The starting design is a 64-residue minibinder with four strands and a long tail of loops, modeled against a DUF1636 domain-containing protein from Nostoc sp.

Target: MSLSLCSVAKSSGELLLEKLQTLYHDWVLQDEFSIQPVECMGICDRACAIAFVSHNKHTYLFGDLPADAEPVKKTATAVLDCASQYHAKPDGLLPYALRPELLRAGAIARIPPLPPCQ

Starting binder: SEYYIKVGNRSIYVREDKEKNEIVAIITVRDKDGKEKTYEFSQDRDKPDDGDYPTDSSQYKLIN

Computed backbone of the complex, before any changes:
Amino acid sequence: MSLSLCSVAKSSGELLLEKLQTLYHDWVLQDEFSIQPVECMGICDRACAIAFVSHNKHTYLFGDLPADAEPVKKTATAVLDCASQYHAKPDGLLPYALRPELLRAGAIARIPPLPPCQ
Amino acid sequence: SEYYIKVGNRSIYVREDKEKNEIVAIITVRDKDGKEKTYEFSQDRDKPDDGDYPTDSSQYKLIN
């Protein structure tokens, strides 16, 4: 299972990645996830962004995550809480009302799992 | 905005199509023999998270 982070030209994406890795090191689910940087291939107007990707689960892409030094710990905590929910659901579906507030309004995409028998 | 996610044998490209008001996802999966299958999915940009209901994977279009 993979947690992906989009880094933007500003350094705020690097702060979020650093904070996530710090919390991840003590996280009970650390062996179930890997944190991987995401490439932004143009002007990203919804930075910072995070994605949850796993085999046979929905893929989620969230944006507009606050990652300045003041909010970054709260953001990273919310991301791992949401990742815990993602891990627990076989299809990875994250009901809107159960997500941390920071991961409600920022949803860019929910992409269904690929068709079976590939 | 364009997002590129590479995880294992999958490449996921996500872009916004502001003219059609859609989010477009292109997913390429590479098998162990190096063969690739590419899938396209699009959804209404205003409803990227359509509440608590799962999105139907039958809406994928195989493009290779």
């Amino acid at each position: 299972m993979s947690l992906s982070l989009c880094s933007v030209a500003k350094s705020s994406g690097e702060l979020l990645l650093e904070k996530l890795q710090t919390l991840y090191h003590d996280w009970v689910l650390q062996d179930e996830f890997s944190i991987q940087p995401v490439e932004c291939m143009g002007i990203c107007d919804r930075a910072c962004a995070i994605a949850f990707v796993s085999h046979n689960k929905h893929t989620y892409l969230f944006g507009d995550l606050p990652a300045d030094a003041e909010p970054v710990k709260k953001t990273a905590t919310a991301v791992l809480d949401c990742a815990s929910q993602y891990h627990a659901k076989p299809d990875g579906l994250l009901p809107y009302a159960l997500r941390p507030e920071l991961l409600r309004a920022g949803a860019i995409a929910r992409i269904p799992p690929l068709p079976p028998c590939q | 905005s364009e997002y590129y996610i590479k995880v294992g044998n999958r490449s996921i490209y996500v872009r916004e199509d502001k003219e059609k008001n859609e989010i477009v996802a292109i997913i390429t999966v590479r098998d162990k023999d190096g063969k690739e299958k590419t899938y396209e999915f699009s959804q209404d940009r205003d409803k990227p998270d359509d509440g608590d209901y799962p999105t139907d994977s039958s809406q994928y279009k195989l493009i290779n």

The binder's first strand makes backbone hydrogen bonds near target E39 and M41. Its other strands lie against hydrophobic target residues, including V53, L61, I111 and L114, while the tail runs past R99 and R110 to P115.

The structures here are computed, so every effect on binding is a prediction, not a measurement. Each mutant is built on the best design so far, called the template, and substitutions always refer to the binder.

## F41M/Y53R

F41 packs against target I111 and P112, and the backbone of Y53 hydrogen-bonds to target R110. Would F41M/Y53R bind better or worse than the template?

Neither: predicted binding is about the same, and the template stays. M41 keeps the P112 contact, and R53 keeps the backbone bond, which needs no particular side chain.

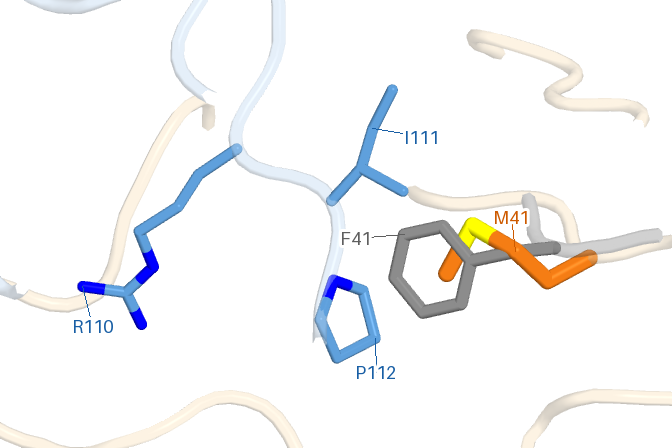
F41M beside target R110, I111 and P112, with the old side chain in gray, the new one in orange and the target's residues in blue. The close-ups each come from a single predicted structure, whose polar contacts are dashed; the text follows the consensus of the predictions, so the two can differ.

## P48V

P48 sits in a loop against target A107 and I108. Would P48V disrupt binding?

No, it enhances predicted binding and becomes the template. Valine adds packing on target A109, and the backbones of V48 and K47 now hydrogen-bond to target R110, though Q43 loses its bond there. Unlike proline, valine has a backbone NH and no constraining ring, which may let the loop settle closer.

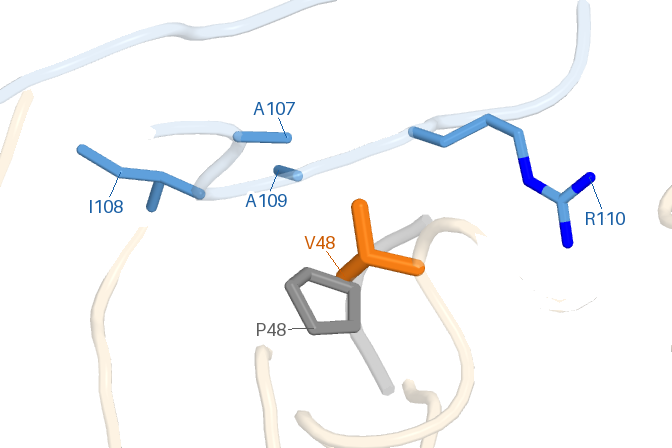
P48V with target A107, I108, A109 and R110.

## Y4L/D49W

Y4 rests on target M41, while D49 packs on target Y96 and forms a salt bridge with R99. Does Y4L/D49W favor binding or disfavor it?

The prediction disfavors it, so it is dropped. L4 still contacts M41, but W49 only grazes Y96 and R99, and binder residues 47 and 48 lose their bonds to R110. The missing charge pair is a plausible cause, though the substitutions are not tested separately.

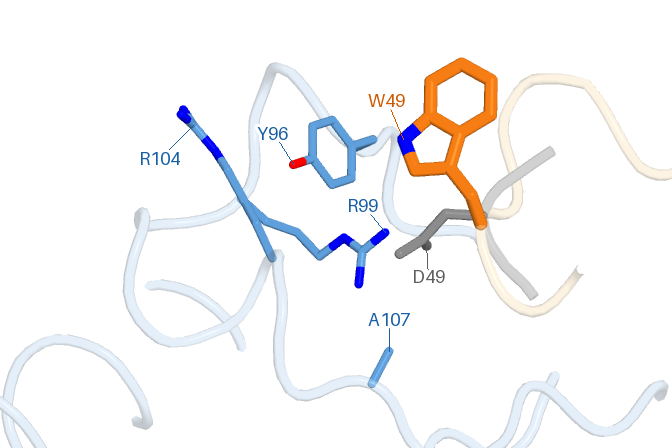
D49W with target Y96, R99, R104 and A107.

## S57E/Y60L

S57 touches target P115. Y60 lies along target P112 to P115 and hydrogen-bonds to the P112 backbone. If I introduce S57E/Y60L, does binding go down?

No, predicted binding holds steady, and the template is unchanged. L60 gives up the hydrogen bond but still packs on L114 and P115, and E57 stays on P115. The remaining packing apparently suffices.

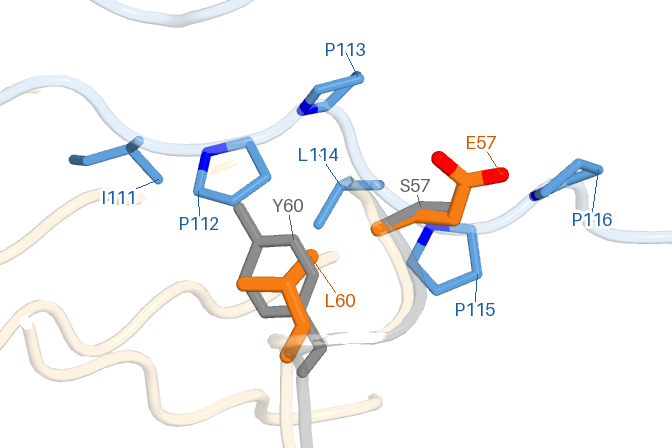
Y60L and S57E beside target I111 through P116.

## Q43N

In the template, Q43 only brushes target R110. How does Q43N compare?

It probably underperforms in binding, according to the model, and is discarded. The shorter asparagine makes no lasting target contact. Binder K47 and Y53 lose their bonds to R110, and V48 leaves target I108, hinting that glutamine supports the loop indirectly.

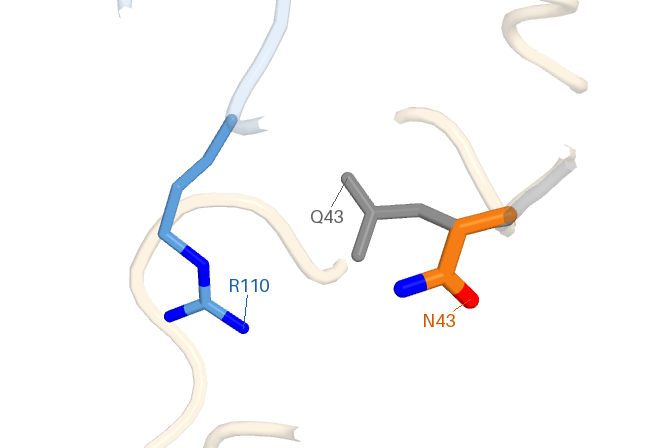
Q43N near target R110.

## I23L

I23, on the third strand, packs against target I108. Would I23L bind better or worse?

About the same, by prediction, so it is not kept. Leucine touches target I108 and A109, and either hydrophobic shape seems to fit.

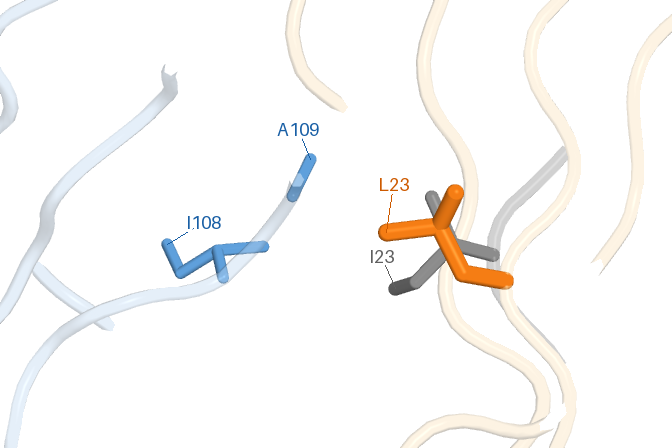
I23L with target I108 and A109.

## I27L/F41K

I27 contacts target L114, and F41 covers target I111 and P112. Would I27L/F41K disrupt binding?

Yes, predicted binding is badly disrupted, and the pair is rejected. L27 reaches both I111 and L114, but K41 holds only P112. Methionine also lost I111 with no evident penalty, so I suspect lysine's charge on this nonpolar patch, although I27L cannot be cleared.

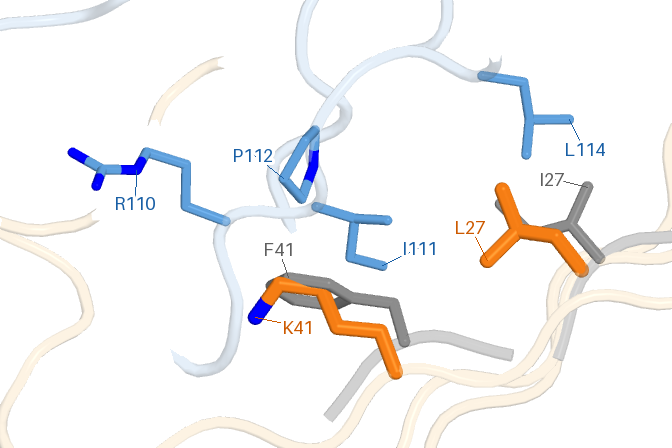
F41K and I27L with target R110, I111, P112 and L114.

## Y4H

Y4, on the first strand, leans on target M41. Does Y4H favor binding or disfavor it?

Neither, the prediction suggests, and tyrosine stays. Histidine also packs on M41, so a smaller ring appears adequate.

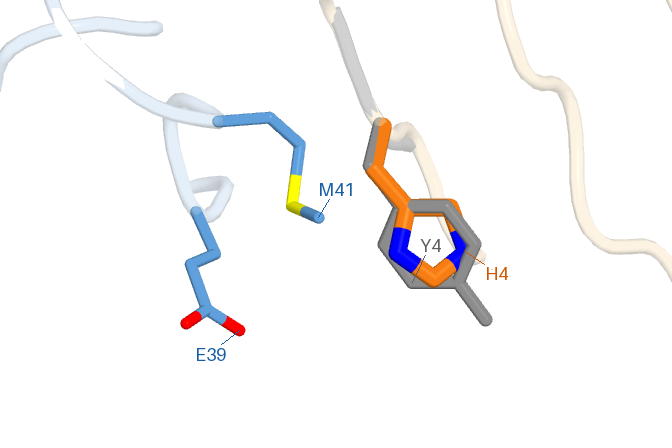
Y4H beside target E39 and M41.

## E2G/Y60H

E2 makes only glancing contact with target C40 to I43. Y60 packs along target P112 to P115 and bonds to the P112 backbone. If I introduce E2G/Y60H, does binding go down?

No, predicted binding goes up, and this becomes the template. G2 makes a backbone hydrogen bond with target M41, perhaps helped by glycine's flexibility. H60 keeps the P112 bond and most of tyrosine's packing. Either substitution, or both, could account for the gain.

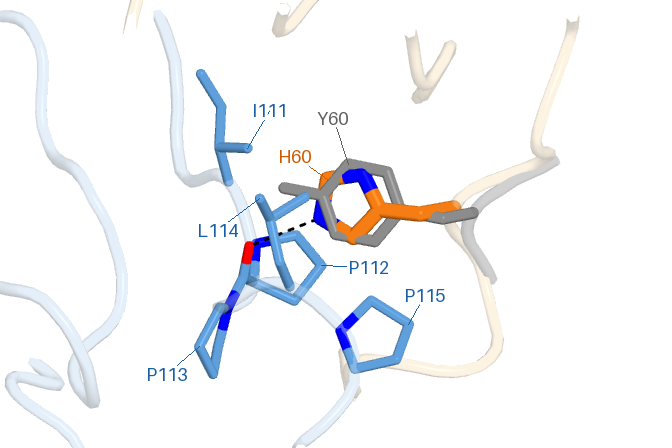
Y60H along target I111 through P115.

## Y39M

Y39, on the fourth strand, packs on target L114 and P115. How does Y39M measure up against the template?

It is predicted to bind less well and is set aside. Methionine touches the same residues, but binder K47, V48 and T55 lose hydrogen bonds to target R110. A flat, rigid ring may seat the binder better than a flexible chain.

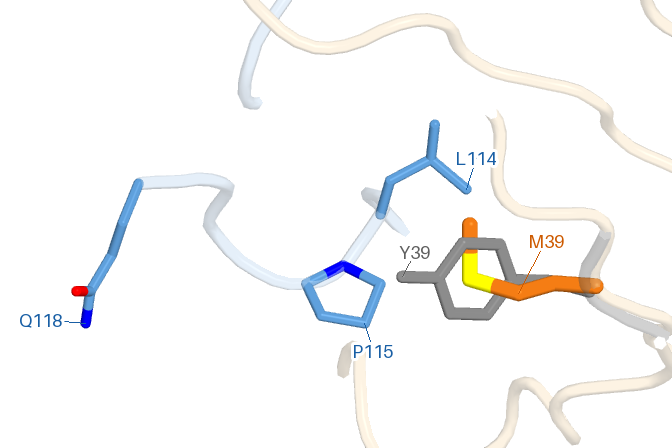
Y39M with target L114, P115 and Q118.

## K35N

K35, on the fourth strand, has no lasting contact with the target. Would K35N bind better or worse?

Neither, in the prediction, so lysine remains. Asparagine is likewise clear of the interface.

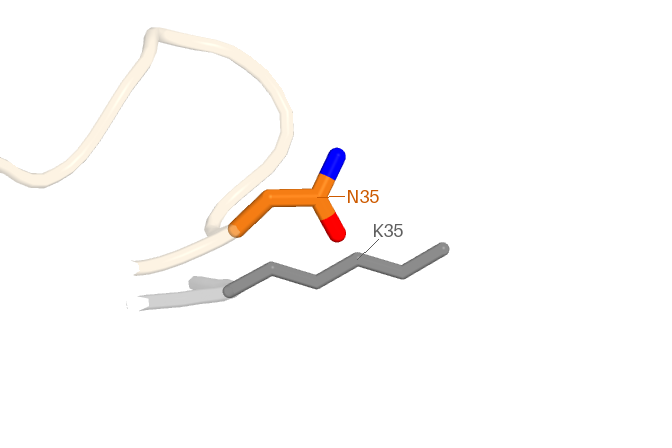
K35N, with no target residue close enough to draw.

## S11T

S11, on the second strand, makes no consistent target contact. Would S11T disrupt binding?

No, modeled binding looks undisturbed, and the template stands. Threonine suits strands but finds no target partner here.

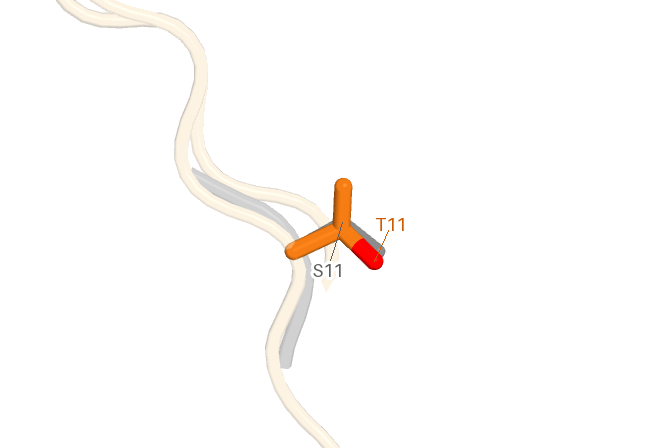
S11T, with no target residue near enough to show.

## V7H/P54V

V7 packs on target V53, and P54 skims target R110. Does V7H/P54V favor binding or disfavor it?

Neither, it seems from the prediction, and the pair is not adopted. H7 keeps V53 and reaches target M1 and S2, while V54 stays peripheral. Binder K47 loses its R110 bond, so that bond alone may be dispensable.

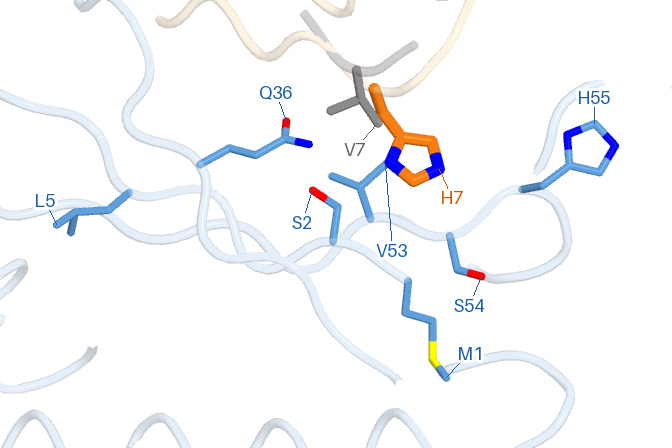
V7H with nearby target residues, including M1, S2 and V53.

## F41G

F41 still lies over target I111 and P112. If I introduce F41G, does binding go down?

Yes, predicted binding drops sharply, so phenylalanine stays. Glycine makes no lasting contact, and binder T55 loses its side-chain bonds to target H58 and R110. This single substitution suggests the site needs hydrophobic bulk, though glycine may also loosen the strand.

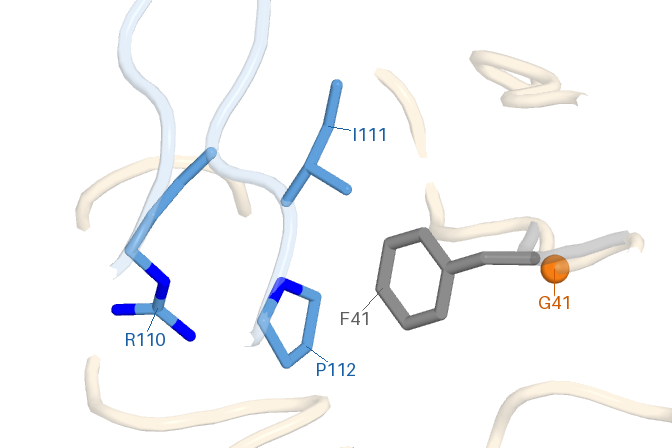
F41G with target R110, I111 and P112.

## R10K

R10, on the second strand, rests against target H55. How does R10K compare with the template?

The two probably match in predicted binding, and arginine is retained. Lysine merely grazes target V53, S54 and L114, so the H55 contact seems to contribute little.

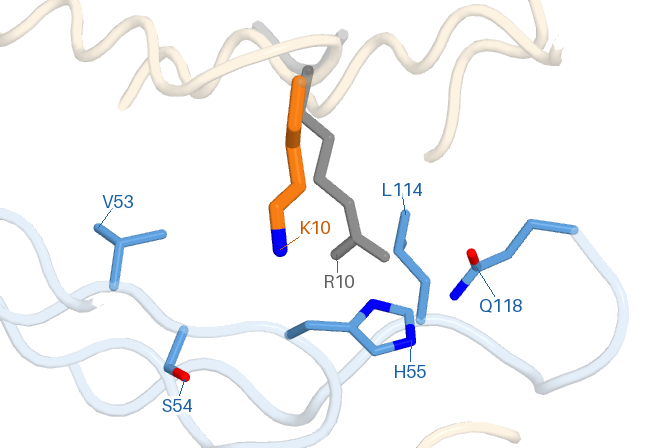
R10K with nearby target residues, including V53, S54, H55 and L114.

## K18E/S42V

Neither K18, in a loop, nor S42, on the fourth strand, holds a target contact. Would K18E/S42V bind better or worse?

Predicted binding is about level, so nothing carries forward. V42 stays off the target. E18 comes near the like-charged target D45 with no evident net cost, perhaps because water screens the repulsion.

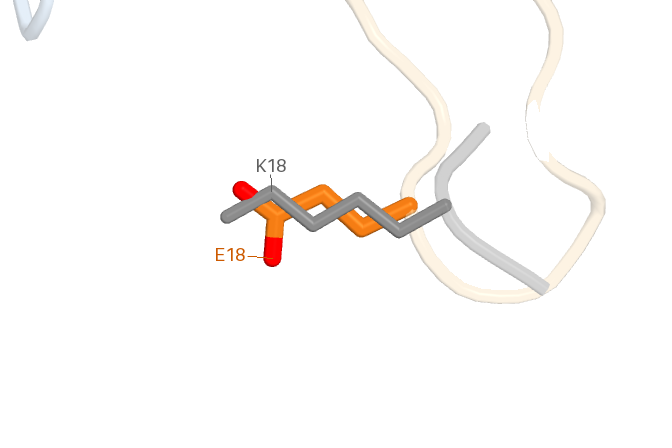
K18E, with no target residue close enough to draw.

## D49E

D49 packs on target Y96 and pairs with target R99. Would D49E disrupt binding?

No, predicted binding is essentially unchanged, and aspartate stays. Glutamate preserves both interactions and also touches target A107. The negative charge seems to matter more than the side chain's length.

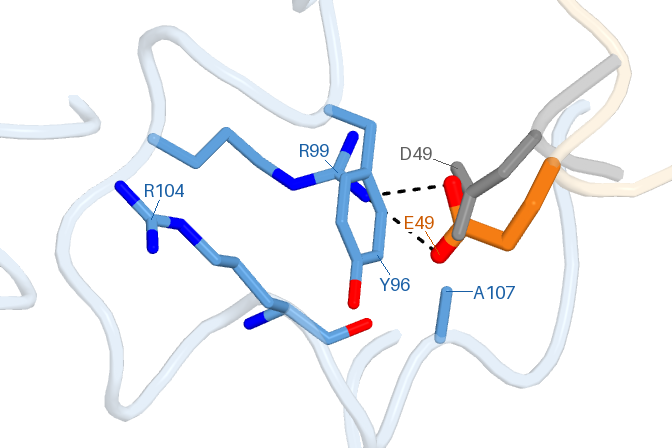
D49E with target Y96, R99, R104 and A107.

## Y39Q/H60L

Y39 and H60 both pack on target L114 and P115, and H60 also packs on and bonds to target P112. Does Y39Q/H60L favor binding or disfavor it?

The prediction strongly disfavors it, and it is rejected. Q39 hardly meets the target, L60 keeps only L114, and bonds to target R110 fall away. Leucine at 60 was tolerated earlier with Y39 present, so losing that tyrosine, or both rings together, is the likelier cause.

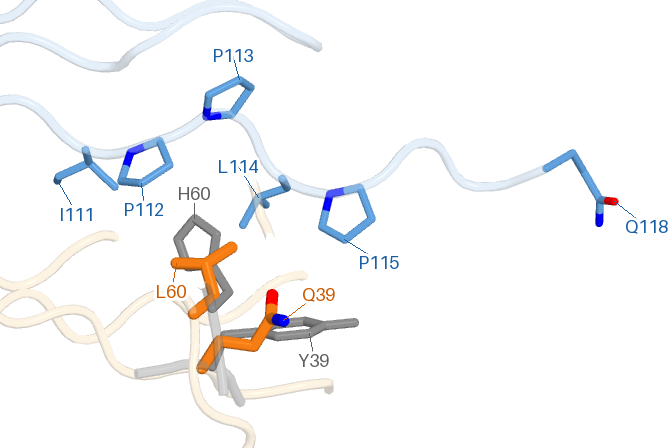
H60L and Y39Q with target I111 through P115 and Q118.

## K47Q/V48K

The backbones of K47 and V48 bond to target R110, and V48 packs on target A107 to A109. If I introduce K47Q/V48K, does binding go down?

Yes, predicted binding falls, and the template is kept. Neither new residue holds a target contact, and binder D49 and D50 lose contacts too. Lysine probably suits valine's nonpolar site poorly, though K47Q may contribute.

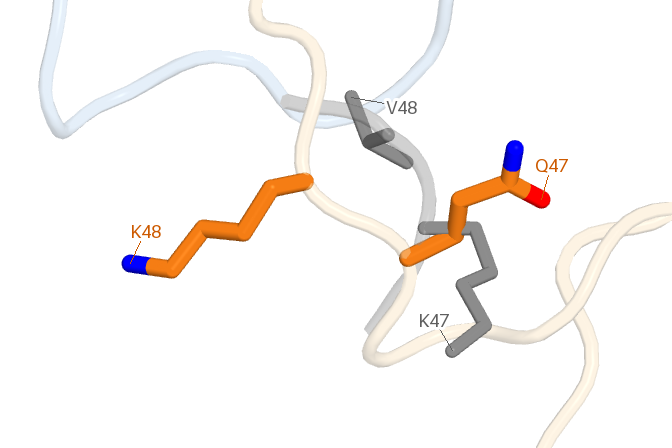
V48K and K47Q, with the old binder laid onto the new pose and no target residue close enough to draw.

## What this target wants

The best design is E2G/P48V/Y60H, which has a confidently modeled interface and is predicted to bind far better than the start.

Final binder: SGYYIKVGNRSIYVREDKEKNEIVAIITVRDKDGKEKTYEFSQDRDKVDDGDYPTDSSQHKLIN

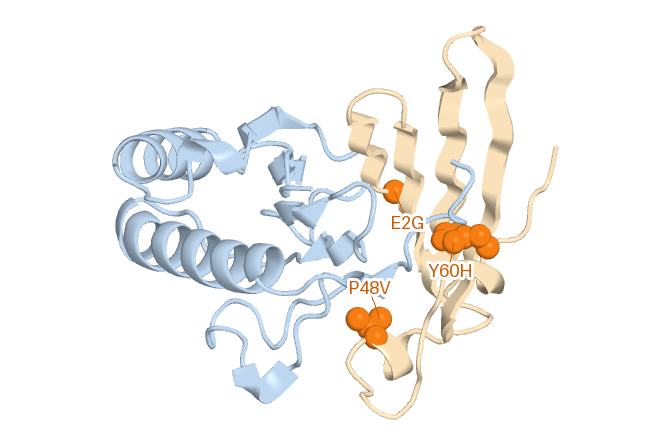
The final complex, with the target in pale blue, the binder in pale orange and side chains that differ from the start as orange spheres.

The predictions favor hydrophobic cover over target I111 to P115. Binder position 41 needs a bulky nonpolar side chain, phenylalanine or perhaps methionine, and position 39 does best with tyrosine. Histidine at 60 packs here and bonds to the target backbone, though this position is more forgiving.

They also favor a binder loop fitted around target R110, with valine at 48 against A107 to A109, an acidic residue at 49 facing R99, and glutamine rather than asparagine at 43. At the binder's other end, G2 bonds to target M41 and Y3 packs on A49, L61 and I108, although Y3 is never varied. Positions 4, 7, 10, 11, 23 and 35 tolerate the substitutions tried.

Avoid glycine at 41 and giving up the ring at 39. On the less certain evidence of double mutants, the predictions also argue against lysine at 41 or 48 and tryptophan in place of the acid at 49.